User: The target is the bacterial damage-inducible protein DinB, and the binder is a nanobody.

Target sequence: MNKLIERLDKAFSLTEDLVNGLTIQELALTLGDLPSNIIGEQVWCIVGARESYLQAIIHNEWIGFSCSLNDLSSHSSVMDSLETSSRSLMENIQSVELNDTQTDFLFTLLEHEVMHHGQLIRYMYGNKLTFPESWTKRYTV

Starting nanobody: QLQLVESGGGLVQAGGSMRLSCAASRNIENMWAGWHRQAPGKQRELVAKIEGDKTGYADSVKGRFTISRDNTKNTVYLQMNSLKVEDTAVYYCAAFDNKTRRLYWGQGTQVTVSS

Where does the nanobody sit?

Advisor: It covers a site of helices and adjoining loops, where the target's hydrophobic L54, I58 and V96 lie among polar residues such as H59, E61, S88 and N92. Numbering runs sequentially along each chain, without an antibody scheme. All structures and binding effects here are computed, and none is measured.

User: With the starting design as the template, what does T55A do?

Advisor: It is predicted to weaken binding greatly. The binder's T55, in CDR2, has no lasting target contact, yet the alanine design cannot be placed reliably. The contacts do not explain why.

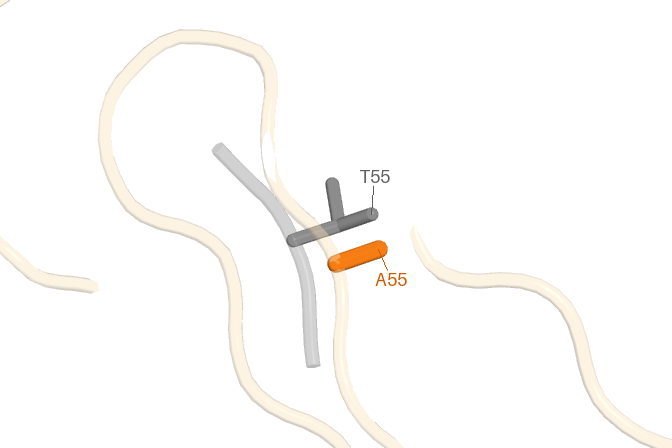
Binder replacement T55A, old side chain gray and new orange, with no target residue (otherwise blue) near enough to draw. Dashes in these pictures mark polar contacts in a single prediction; the text follows the consensus of the predictions, so the two can differ.

User: And R101K, in CDR3?

Advisor: Predicted affinity decreases sharply. The binder's arginine forms a salt bridge with target E51 and hydrogen-bonds to S68, while its backbone bonds to S88 and N92. Lysine yields no dependable pose, suggesting that positive charge alone is insufficient.

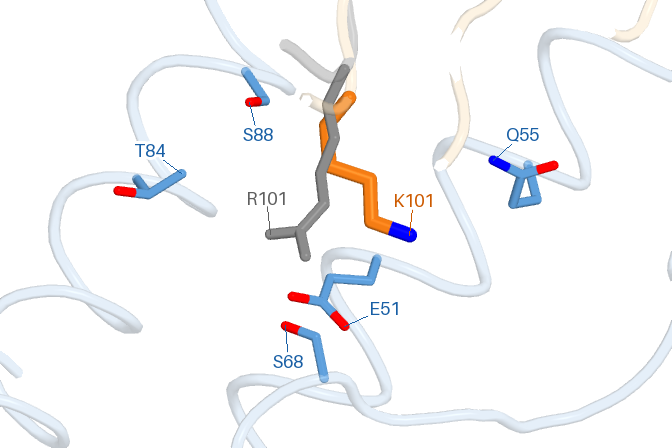
R101K beside target E51, Q55, S68, T84 and S88.

User: What about G52N, in CDR2?

Advisor: It comes out ahead in the prediction and becomes the template. Neither residue steadily touches the target, so the effect is presumably indirect. Binder R101 gains packing against target T84, while binder L103 leaves target I58.

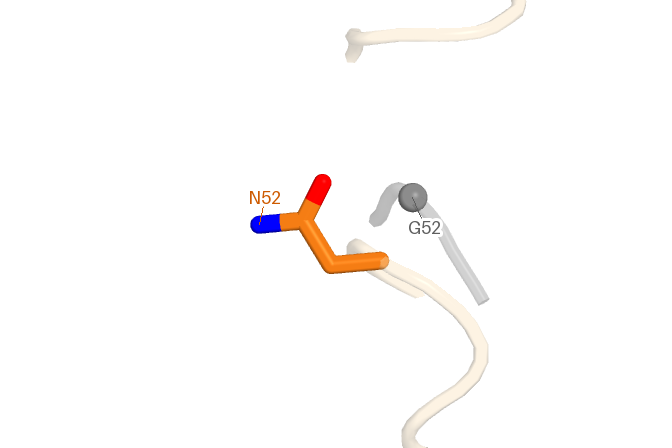
G52N, with no target residue close enough to show.

User: How does W32F fare in CDR1?

Advisor: It is computed to be strongly unfavorable. Tryptophan rests against target I58 and H59, and with phenylalanine no convincing pose emerges. This template may depend on the larger ring.

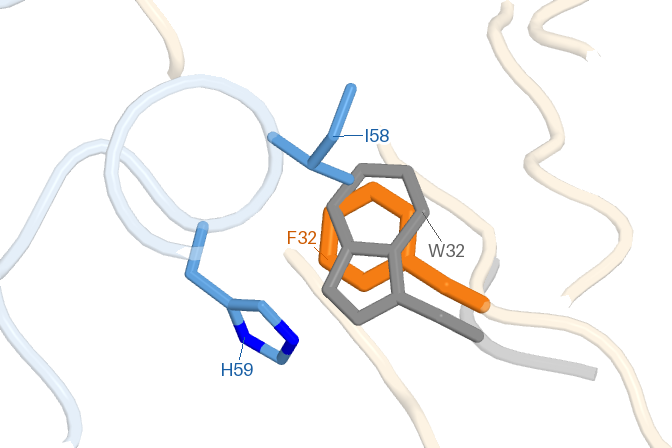
W32F beside target I58 and H59.

User: What does R101E do?

Advisor: It is predicted to diminish binding severely, leaving the pose uncertain. Arginine pairs with target E51 and lies against T84 and S88, whereas glutamate would probably repel that acidic partner.

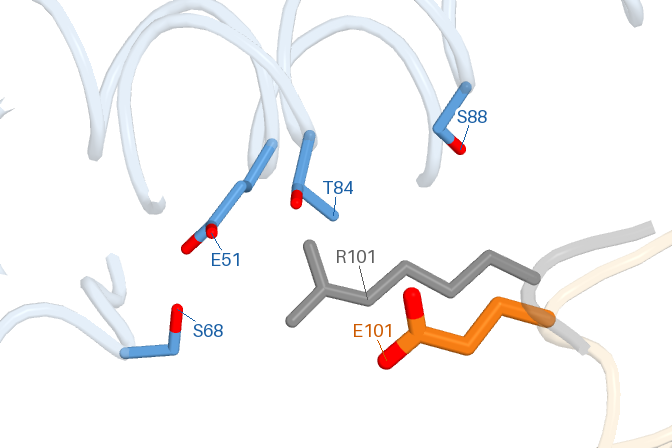
R101E laid onto the earlier pose, with target E51, S68, T84 and S88.

User: And E51Y/R101L together?

Advisor: Predicted affinity increases, and both replacements enter the template. In CDR2, binder Y51 packs against target H59, where the glutamate made a hydrogen bond. Binder L101 trades the salt bridge for packing against target E51 and Q55, keeping the backbone bond to S88 but not N92.

The pose shifts: binder Q43 moves from target N99 and D100 to E97, binder R44 bonds to the E97 backbone, and binder K49 meets target N60. Nonpolar surface may suit both edited positions, but neither replacement can be credited alone.

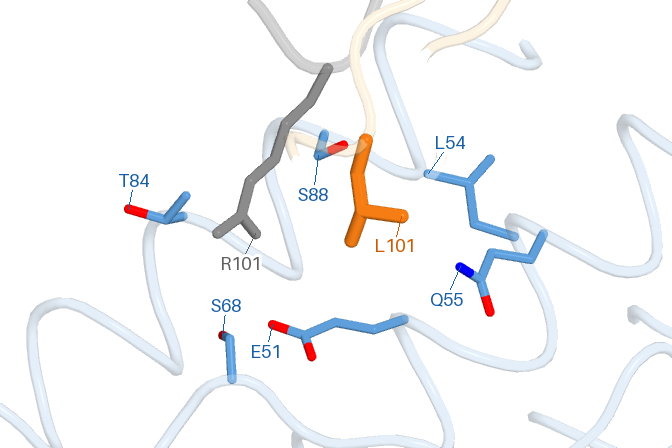
R101L among target E51, L54, Q55, S68, T84 and S88.

User: What happens with L103D, in CDR3?

Advisor: It comes out far behind in the prediction. Leucine lies against target N92, and aspartate gives no reliable pose, perhaps because its charge is costly to shield from water.

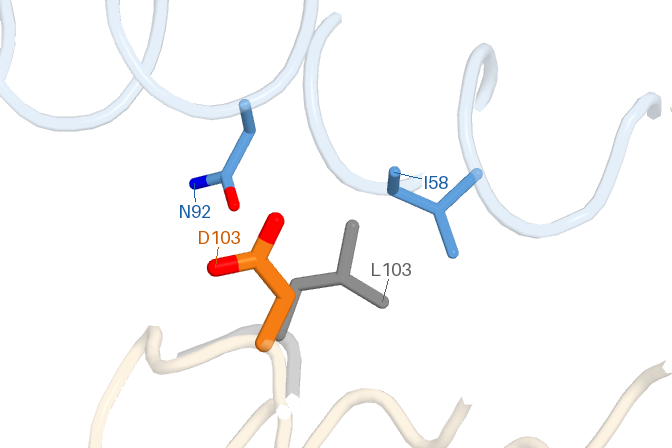
L103D laid onto the earlier pose, with target I58 and N92.

User: How about L101H?

Advisor: This replacement is computed to be very unfavorable, with no trustworthy placement. A rigid, polar ring may fit poorly where leucine nestles against target E51 and Q55.

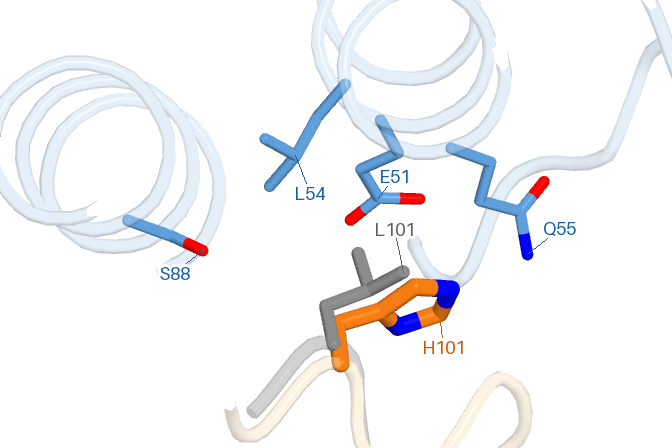
L101H laid onto the earlier pose, with target E51, L54, Q55 and S88.

User: And L101T?

Advisor: Predicted affinity decreases. Threonine adds a hydrogen bond to target S88 and a backbone bond to N92, but loses the packing against target E51 and Q55. The added bonds apparently do not make up for its shorter reach.

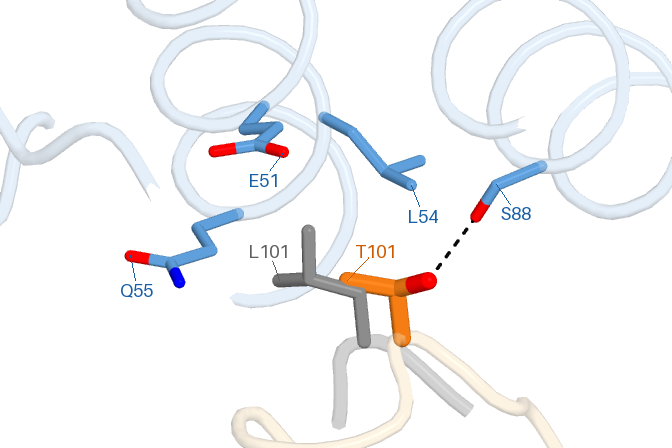
L101T beside target E51, L54, Q55 and S88.

User: What does W32Q do?

Advisor: It is predicted to weaken binding markedly, and the pose is unresolved. A flexible amide probably cannot replace an aromatic face against target I58 and H59.

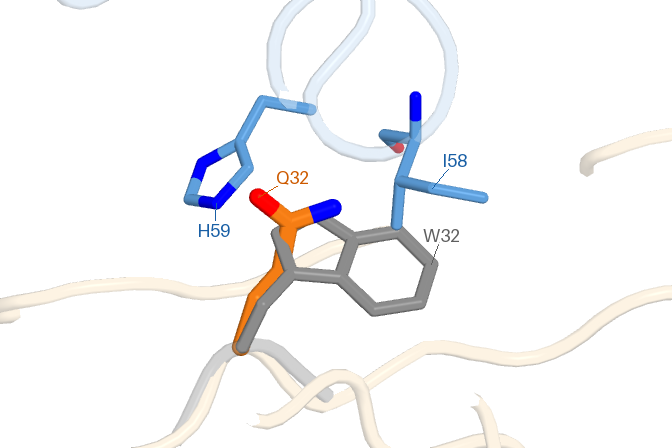
W32Q laid onto the earlier pose, with target I58 and H59.

User: What about W32F on the present template?

Advisor: Here it is predicted to strengthen binding, and it is kept. Phenylalanine preserves the packing against target I58 and H59 as the pose shifts. Binder L101 and L103 gain backbone bonds to target N92, and L101 packs against S88. Binder R44, K49 and K54 lose links to target E97, N60 and E61, respectively. Since the earlier W32F design lacks only E51Y/R101L, that pair seems to change which ring fits.

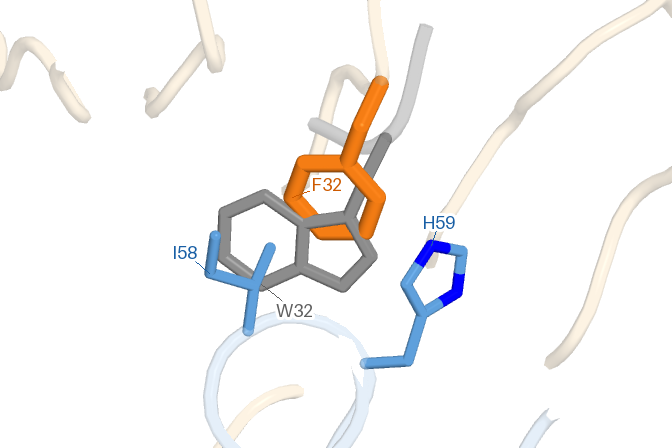
W32F with target I58 and H59.

User: And K54T, in CDR2?

Advisor: Predicted affinity decreases steeply. Neither lysine nor threonine holds a steady target contact on this template, so the contacts leave the loss unexplained.

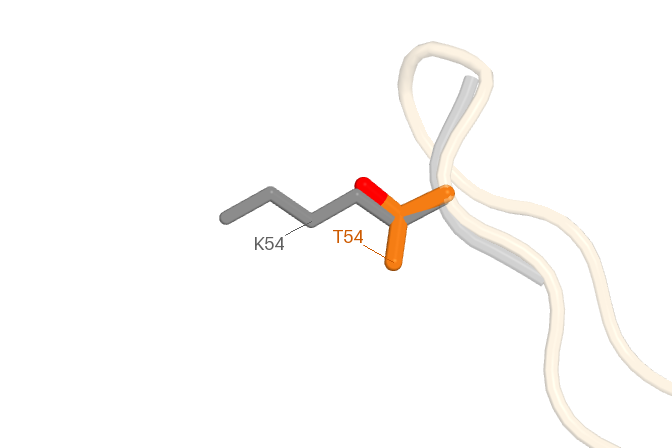
K54T, with the old binder laid onto the new pose and no target residue in range.

User: How does F32W/T100D fare?

Advisor: The pair comes out far behind in the prediction. Tryptophan still packs against target I58 and H59 and adds a bond to the I58 backbone, while binder N98 gains one to target Q55. Binder position 100, in CDR3, makes no stable contact either way. Undoing W32F probably costs something, but the aspartate's share is not isolated.

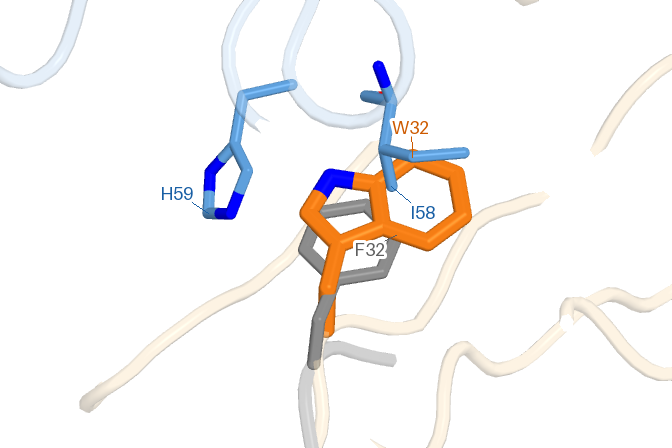
F32W beside target I58 and H59.

User: What about M31Q/A33N, in CDR1?

Advisor: Together they are predicted to boost binding, and both join the template. They flank binder F32 without steady target contacts before or after. Binder Q43 gains a bond to the backbone of target L98, and binder L101 stops packing against target S88. The benefit looks indirect and cannot be assigned to either replacement.

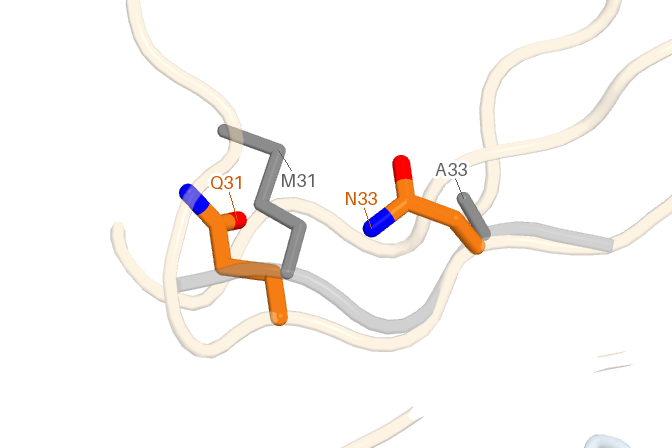
M31Q/A33N, with no target residue near enough to draw.

User: And L103I?

Advisor: Predicted affinity is essentially unchanged, so leucine stays. Isoleucine keeps the backbone bond to target N92 and adds packing against I58, to no evident advantage.

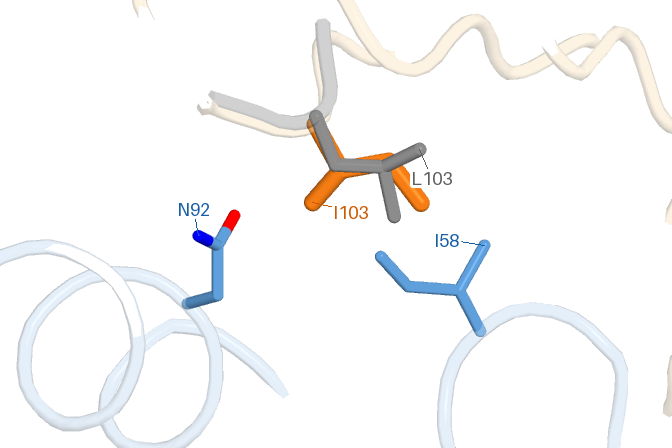
L103I beside target I58 and N92.

User: What does F96L do in CDR3?

Advisor: It is predicted to diminish binding greatly. Phenylalanine spans target L54 and I58, whereas leucine reaches only I58, so the ring's breadth probably matters. Binder Q43 also exchanges target E97 and L98 for D100. New packing of binder L46 against target N60, and binder L103 against I58, does not compensate.

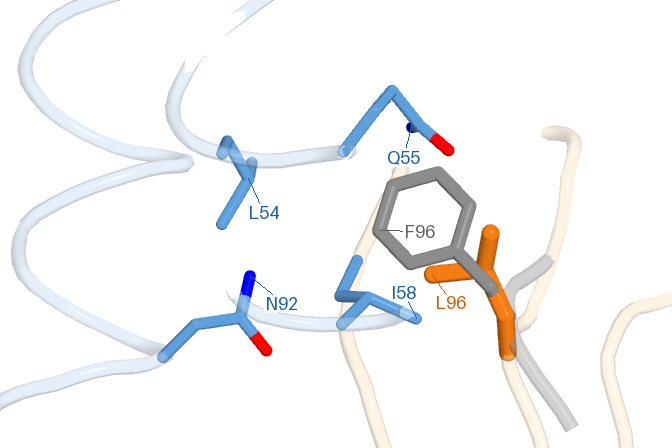
F96L among target L54, Q55, I58 and N92.

User: And Y51V?

Advisor: It is computed to be unfavorable. Tyrosine lies against target H59, which the short valine only grazes, suggesting that reach counts here. Binder Q43 also loses target E97 and L98, although binder L103 gains contact with target I58.

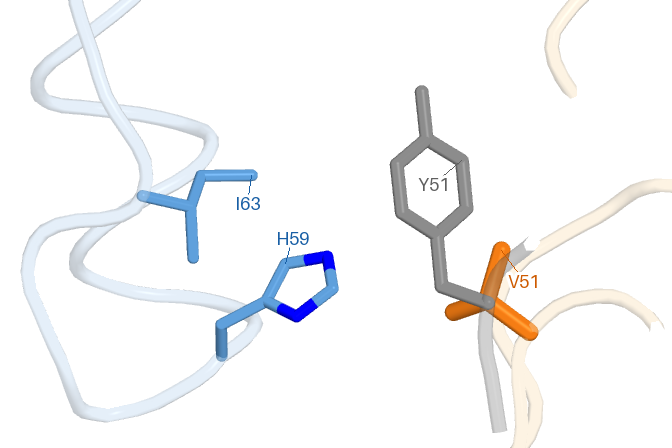
Y51V beside target H59 and I63.

User: Which design is best overall?

Advisor: The one carrying M31Q/W32F/A33N/E51Y/G52N/R101L, which comes out far ahead of the start in the prediction and has a confidently modelled interface.

Final sequence: QLQLVESGGGLVQAGGSMRLSCAASRNIENQFNGWHRQAPGKQRELVAKIYNDKTGYADSVKGRFTISRDNTKNTVYLQMNSLKVEDTAVYYCAAFDNKTLRLYWGQGTQVTVSS

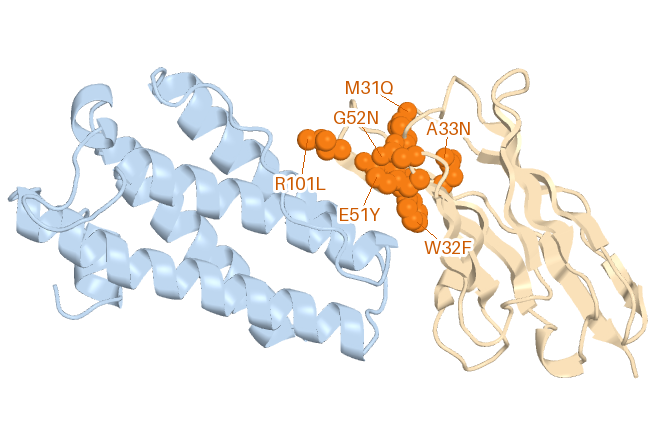
The final complex, target pale blue and binder pale orange, with side chains that differ from the start as orange spheres.

User: What does this target want from a binder?

Advisor: The predictions favor aromatic side chains over the target helix bearing L54, I58 and H59: binder F96 covers L54 and I58, F32 covers I58 and H59, and Y51 meets H59. The preferred ring size at binder position 32 depends on the surrounding sequence.

Binder positions 101 and 103 bond through their backbones to target N92, and 101 also to S88. Leucine is favored at 101 alongside binder Y51, and either leucine or isoleucine suits 103. Around this core, binder K49 engages target H59 and E61, framework Q43 meets target E97 and L98, and framework W105 covers target V96, though no replacement tests those positions.

The predictions argue against acidic residues at binder 101 or 103, against lysine, histidine or threonine at 101, and against giving up the rings at 32, 51 or 96. They also favor keeping binder K54 and T55, which appear to matter even without steady target contacts.